The surface we looked at lay mostly near the N terminus of a bacterial antitoxin, an addiction module antidote protein of the HigA family. It comprised a loop and the helix after it, together with a few residues from farther along the chain, and our binder, a nanobody, sat across it. All the complexes were modeled, so both the structures and the binding outcomes were predictions rather than measurements.

The target sequence was: MNMHNPPHPGEFITEIYLEPNGISGRELAEKLGVAPSTLSRVLKGTSRVSPEMALRLSVALGRSPESWLAMQDAYDLWVARQHVDLLQVRKLAFA

The nanobody started as: DVQLVESGGGLVQPGGSLRLSCAASESIERLKAMAWYRQGPGEQRELVAVILSGGSAFYADSVKGRFTISRDNAKNMVYLLMSNLRPEDTAVYYCNRNKNSPWGQGTQVTVSS

The predicted pose of the binder on its target:
Amino acid sequence: MNMHNPPHPGEFITEIYLEPNGISGRELAEKLGVAPSTLSRVLKGTSRVSPEMALRLSVALGRSPESWLAMQDAYDLWVARQHVDLLQVRKLAFA
Amino acid sequence: DVQLVESGGGLVQPGGSLRLSCAASESIERLKAMAWYRQGPGEQRELVAVILSGGSAFYADSVKGRFTISRDNAKNMVYLLMSNLRPEDTAVYYCNRNKNSPWGQGTQVTVSS
Repeated sequence: MNMHNPPHPGEFITEIYLEPNGISGRELAEKLGVAPSTLSRVLKGTSRVSPEMALRLSVALGRSPESWLAMQDAYDLWVARQHVDLLQVRKLAFA
Repeated sequence: DVQLVESGGGLVQPGGSLRLSCAASESIERLKAMAWYRQGPGEQRELVAVILSGGSAFYADSVKGRFTISRDNAKNMVYLLMSNLRPEDTAVYYCNRNKNSPWGQGTQVTVSS
């Protein structure tokens, strides 16, 4: 069953970069130059990837900063689609 | 070492569909993330899709909306459903667990009129 169509970046980082290589969150936080608690919130999915974090991730892990931000946006949009009611939203008419 | 055997490739016309299969020698539930890669002639191997242990999936921009990755932990299988295929999808497709396993022989997909 596909519980989340797009992943939160934290889940992606954990399963793609950390677990397969035996790298701890503390070790990644050191490479990123951030507090372990700051990274922990991103890895748990309780904080989103900021532009600054996207830049740091790009240097440390690769991928473009834009790719990291897009992954976050895709997740956020998917979450919003689960609960936002659009039935009252109308298309704006332009002459 | 976990062994991964790809199958399901073939020759299809543009707009066609194929389903690729990946059989693993160990429980994919314990392997966590599973992925499909592809390599076209003279090109480097590129990531196509990833499915994480919780079932969320990530796709390369070039295949979003056309390909679907899935996993069946009970059958120890990972799948790639490819639809609306284009000539540029022609490649050998490989299954892997984030490049940490030996690469299999792959399965050839050829999209040609």

Numbering ran sequentially along each chain, not by an antibody scheme. Mutations were always in the nanobody, and each variant was compared with its parent sequence, the best design up to that point.

We began in CDR2 with L52H/S53N. L52 lay against the target's P7, E11, E15 and I16, while S53 hydrogen-bonded to target E15 through both backbone and side chain. The variant ranked far lower, and the model could not place it reliably. A polar ring may have suited the leucine's partly greasy seat poorly, or asparagine may have spoiled the serine's bonds.

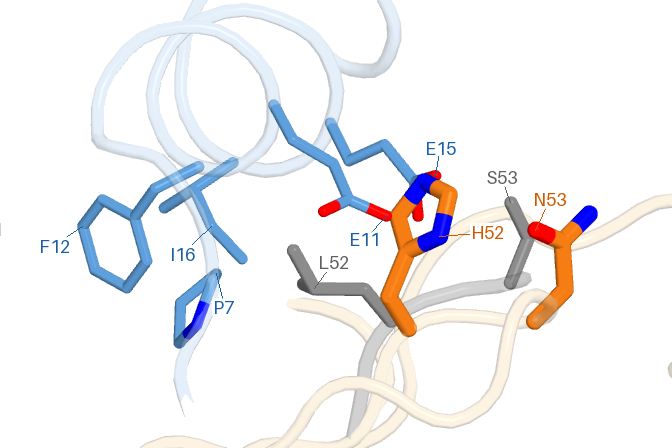
L52H/S53N laid onto the earlier pose near target P7, E11, E15 and I16, with old side chains gray, new ones orange and target residues blue. Throughout, dashed lines are the polar contacts of just the one model drawn; a bond that most other predictions lack is treated as absent in the text.

L52R/N100L changed the same leucine along with N100 in CDR3, which bonded to the backbone of target P20. It too ranked far lower, with no dependable pose. Arginine might seem a match for the nearby glutamates, but it probably brought charge where proline and isoleucine favored hydrocarbon. Leucine at 100 also could not supply the asparagine's bond.

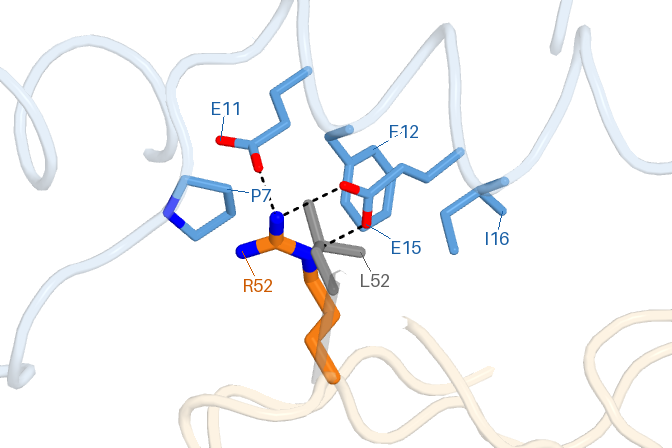
L52R beside target P7, E11, F12, E15 and I16.

Next came G55Q/F58H/N98Y. G55 grazed target H4, F58 rested on target P7, F12, R63 and M71, and N98 touched target I16 and bonded to its backbone. This one ranked lower, and the pose shifted. Q55 found no lasting partner, H58 bonded to target R63 while keeping its other packing, and Y98 leaned on target I16 and P20 without the backbone bond. Perhaps histidine was too polar for its mostly hydrophobic patch.

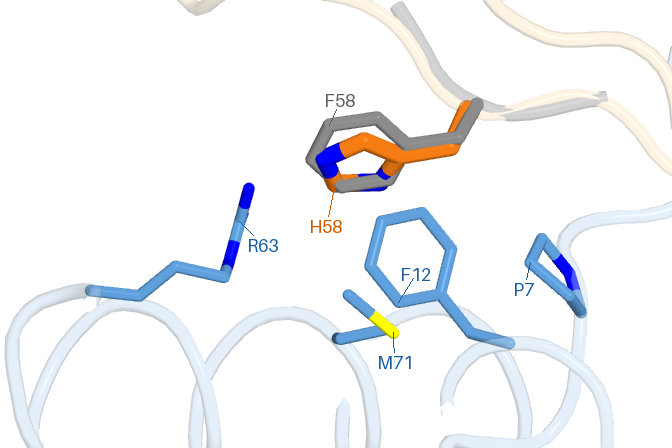
F58H among target P7, F12, R63 and M71.

In K32R/Y59N, the CDR1 lysine had only brushed target E15 and E19, and Y59 had no persistent contact. The ranking hardly moved, so the parent sequence stayed. R32 formed salt bridges with both glutamates, and N59 remained out of contact. Exposed charge pairs often gain little over their interactions with water, which may have applied here.

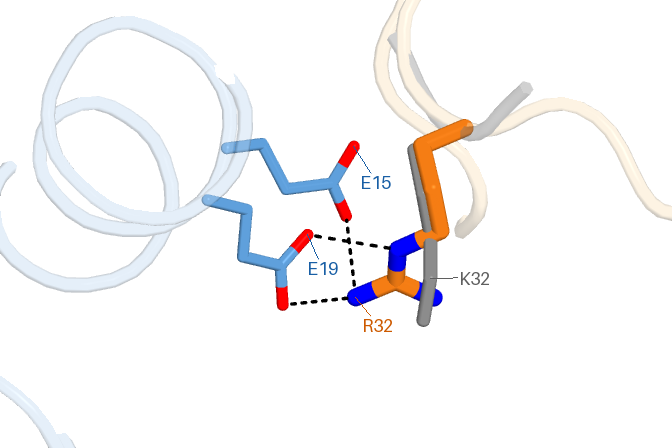
K32R with target E15 and E19.

G55S/S56G swapped neighbors in CDR2. G55 had skimmed target H4, while S56 packed against target N5 and P7 and bonded to target E11. The swap ranked lower. Both new residues only grazed the target's N-terminal loop, and N98 stopped packing on target I16. Small gains elsewhere, including a bond from S53 to target E11, apparently did not make up for the missing serine side chain or a changed turn.

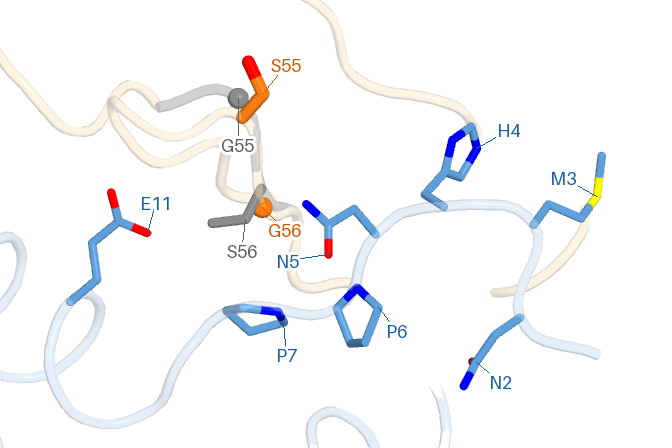
G55S/S56G along target N2 through P7 and E11.

Then we had A33G/F58Y. The backbone of A33, in CDR1, bonded to target E15, and F58 sat on target P7, F12, R63 and M71. This variant ranked higher and became the parent sequence. G33 kept the backbone bond, and Y58 kept the packing while adding a hydrogen bond to target R63. K32 settled against target E15 and R97 against target P20, although N98 lost its hold on target I16. Tyrosine plausibly offered a polar tip without sacrificing the large ring, but the glycine may have helped too.

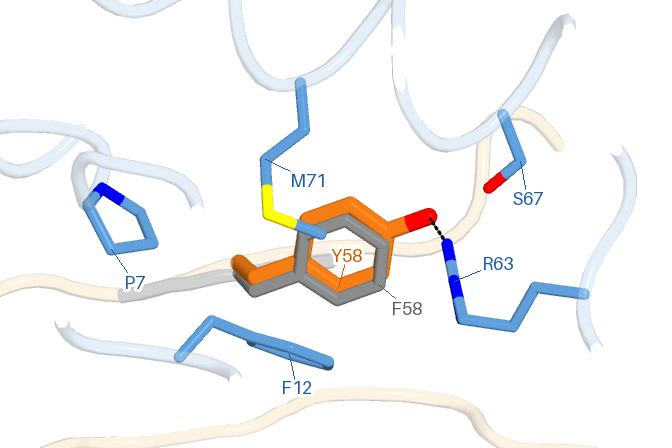
F58Y with target P7, F12, R63, S67 and M71.

S53Y/S56L replaced the serines that bonded to target E15 and E11, respectively. It ranked far below the new parent sequence, and no convincing complex emerged. Larger side chains likely crowded the spots where small hydroxyl-bearing ones had met the carboxylates.

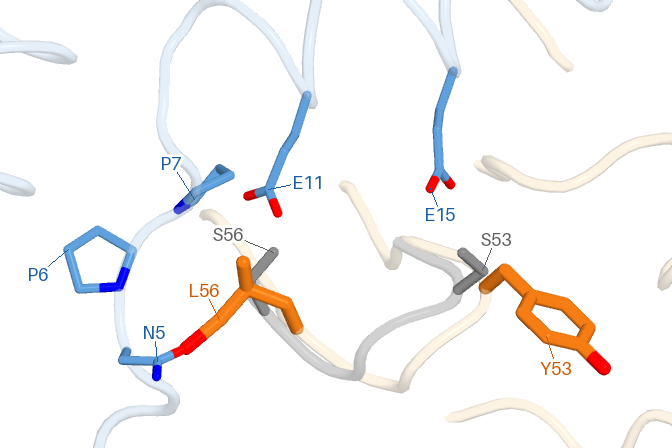
S53Y/S56L near target N5, P6, P7, E11 and E15.

In G55E/Y58N/Y59R, G55 had been free of steady contacts, Y58 covered the target patch from P7 to R63 and M71, and Y59 brushed target H4. The result ranked lower. N58 reached only target P7, E55 and R59 merely grazed the target, and S56 lost its bond to target E11. Giving up the ring's broad coverage seemed the likeliest cost.

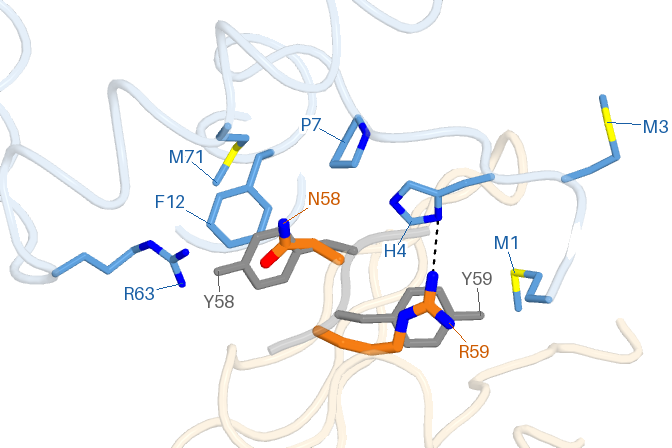
Y58N/Y59R near target H4, P7, F12, R63 and M71.

K32L/S53T/Y59K altered a lysine that now formed a salt bridge with target E19, the serine holding target E15, and the tyrosine skimming target H4. It ranked far lower, leaving its placement uncertain. Leucine could not pair with a charge, and threonine, though it kept a hydroxyl, added a branch that may not have fitted.

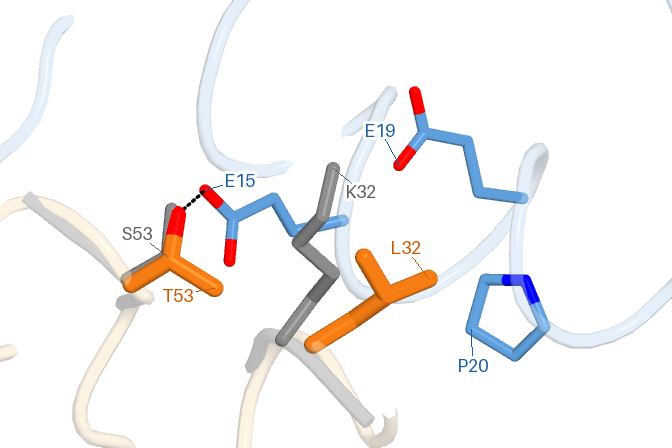
K32L/S53T beside target E15, E19 and P20.

L52P/Y58L/N98F changed the two CDR2 residues that packed around target P7, plus N98, by now only loosely touching target I16, P20 and N21. Again the ranking fell steeply, and there was no trustworthy pose. Proline may have distorted the loop, while leucine at 58 offered neither ring nor hydroxyl.

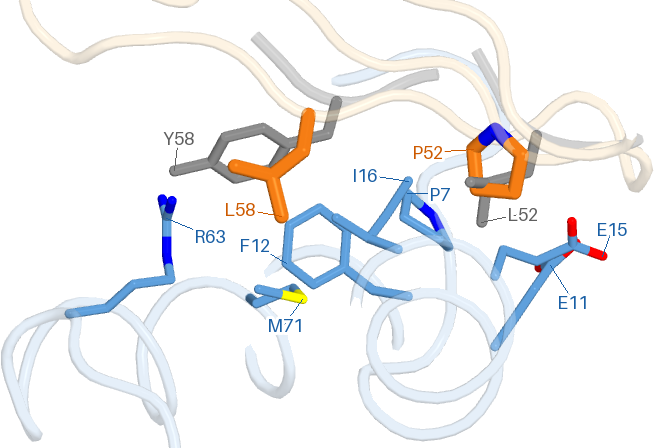
L52P/Y58L with target P7, F12, E15, I16, R63 and M71.

With V50S/Y58F we changed a valine lying against target F12 and I16 and removed the tyrosine hydroxyl that could bond to target R63. The pair ranked far lower and could not be docked with confidence. Phenylalanine at 58 had worked in the starting pose, so suspicion fell mainly on the polar serine facing two hydrophobic side chains, although it was never tested alone.

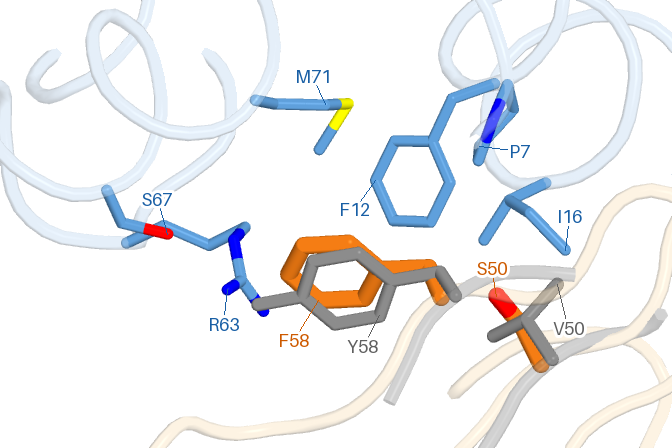
V50S/Y58F near target F12, I16, R63 and M71.

G33E/S53T involved two residues that both bonded to target E15. This variant also ranked far lower, with no reliable binding mode. A new glutamate next to the target's glutamate would be expected to repel it. Threonine at 53 had now appeared in two such collapses, each time with other mutations.

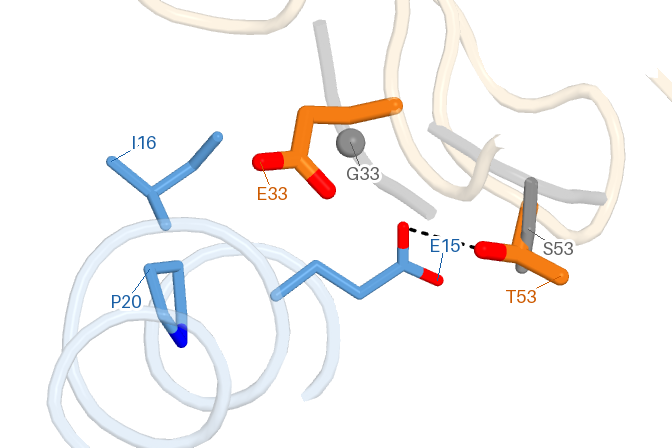
G33E/S53T beside target E15, I16 and P20.

For S56R/Y58I/N98H, the original contacts were S56 with target N5, P7 and E11, Y58 with the patch beside target R63, and N98 lightly around target P20. The variant ranked far lower. R56 did gain a salt bridge to target E11 and a bond to target N5, and H98 packed on target I16 and Y17. But I58 lost target R63, K32 lost target E19, and A57 lost its backbone pairing with target N5. The long arginine may have made its contacts at its neighbors' expense.

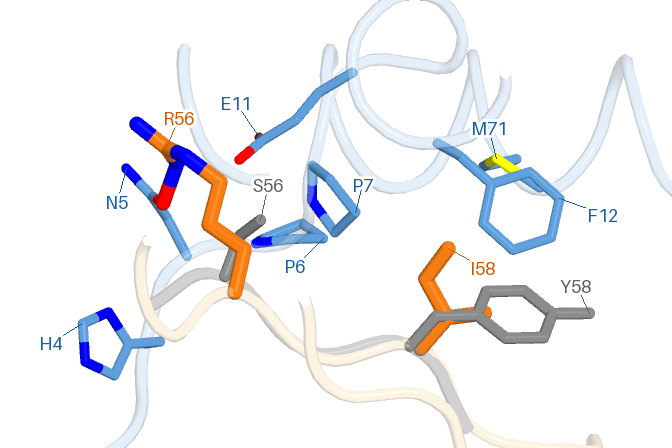
S56R/Y58I near target N5, P7, E11, F12 and M71.

I28L/G54S combined a CDR1 residue that made no regular contact with a CDR2 glycine just within reach of target E11. It ranked higher, and both mutations were carried forward. L28 stayed clear of the target. S54 took over the bond to target E11 from S56, which now bonded to the backbone and side chain of target N5. That sharing of polar partners was a plausible source of the gain, though an indirect effect of L28 remained possible.

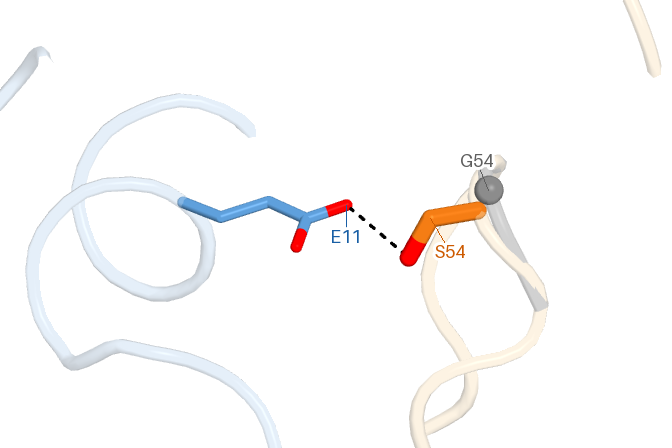
G54S next to target E11.

A57Y/N98T changed an alanine that touched target H4 and paired backbone to backbone with target N5, and an asparagine now resting on target P20. The ranking dropped far below that of the parent sequence. T98 kept its contact, but Y57 only skimmed target M3 through P7, and the backbone pairing disappeared. So did K32's packing on target E15 and a bond from Y58 to target S67. The bulky ring probably held the two backbones apart.

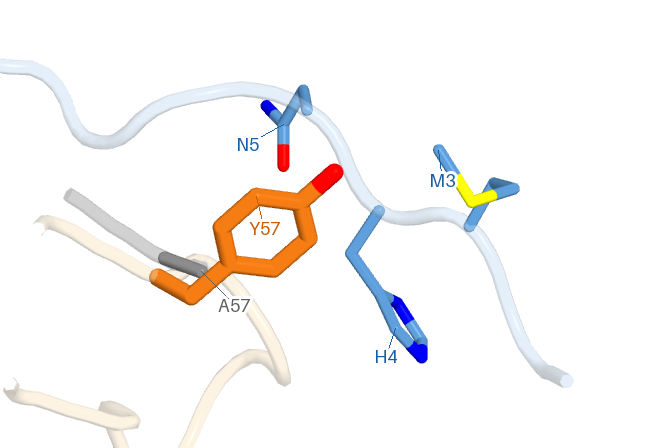
A57Y beside target M3, H4 and N5.

L52G/A57W took that same alanine and the leucine nestled among target P7, E11, F12, E15 and I16. It ranked far lower, and the model settled on no credible pose. Glycine presumably left a hollow in the middle of the interface, while tryptophan may have obstructed the pairing with target N5.

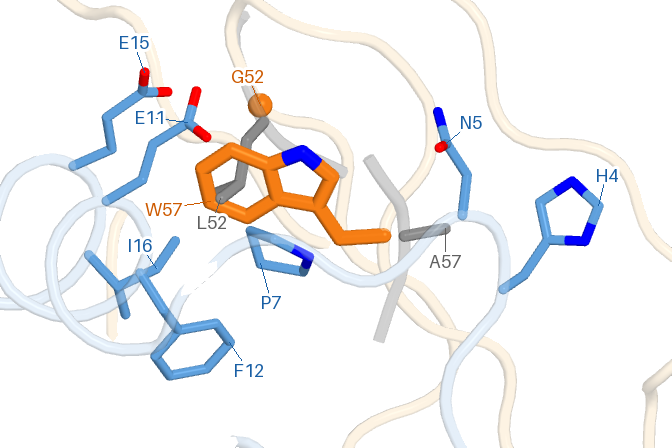
L52G/A57W near target H4, N5, P7, F12 and I16.

A57T/N98S/S101L changed the alanine paired with target N5, the asparagine on target P20, and a CDR3 serine without a steady partner. This combination ranked higher and became the parent sequence. T57 preserved the backbone pairing. S98 stayed against target P20 and bonded to target N21 and the backbone of target I16, while L101 grazed target P20 and N21. S54 added a backbone bond to target E11, and Y58 gave up target S67. The small serine seemed to fit the end of the target helix well, but the credit could not be divided.

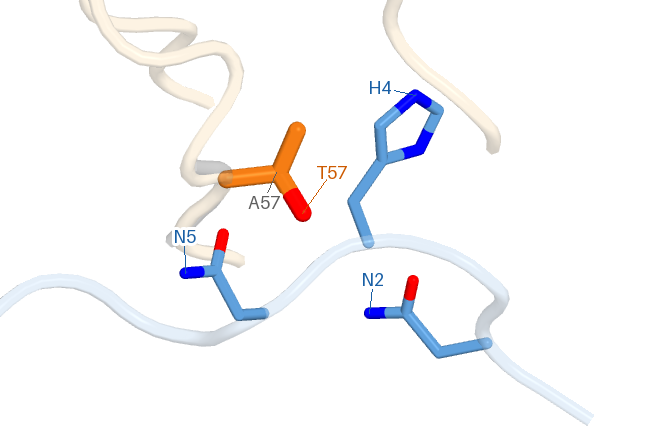
A57T alongside target N2, H4 and N5.

That was the best design overall, carrying I28L/A33G/G54S/A57T/F58Y/N98S/S101L. It ranked far higher than the start, with a confidently predicted interface.

Its sequence was: DVQLVESGGGLVQPGGSLRLSCAASESLERLKGMAWYRQGPGEQRELVAVILSSGSTYYADSVKGRFTISRDNAKNMVYLLMSNLRPEDTAVYYCNRSKNLPWGQGTQVTVSS

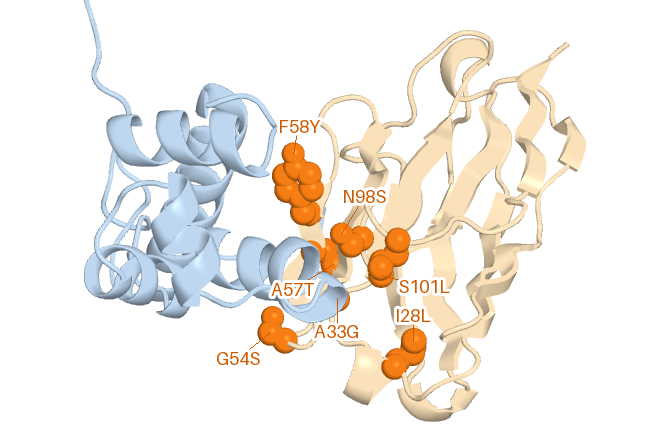
The final complex, with the target pale blue, the binder pale orange and side chains that differ from the start as orange spheres.

So what did this target want? Mutations always came in groups, so these lessons were inferences. The predictions favored a hydrophobic center, with the binder's V50, L52 and framework L47 against target F12, and V50 and L52 also covering target I16. Beside them they favored a large aromatic at 58, with tyrosine spanning target P7, F12 and M71 and bonding to target R63.

Around that center, they favored small residues that could make hydrogen bonds: the binder's G33 backbone and S53 for target E15, S54 for target E11, and S98 for target I16 and N21. Along the target's N-terminal loop, they favored serine at 56 and a modest side chain at 57 that let the backbone pair with target N5. A positive residue at 32 suited target E19, with no evident advantage for arginine.

The changes to avoid, on these predictions, were any of the tested replacements for L52, S53 or G55, a polar residue at 50, an acid at 33, large side chains at 56, 57 or 98, and loss of the ring at 58. Extra salt bridges did not by themselves raise the ranking; the favored designs added hydrogen bonds while keeping the central packing and the backbone pairing intact.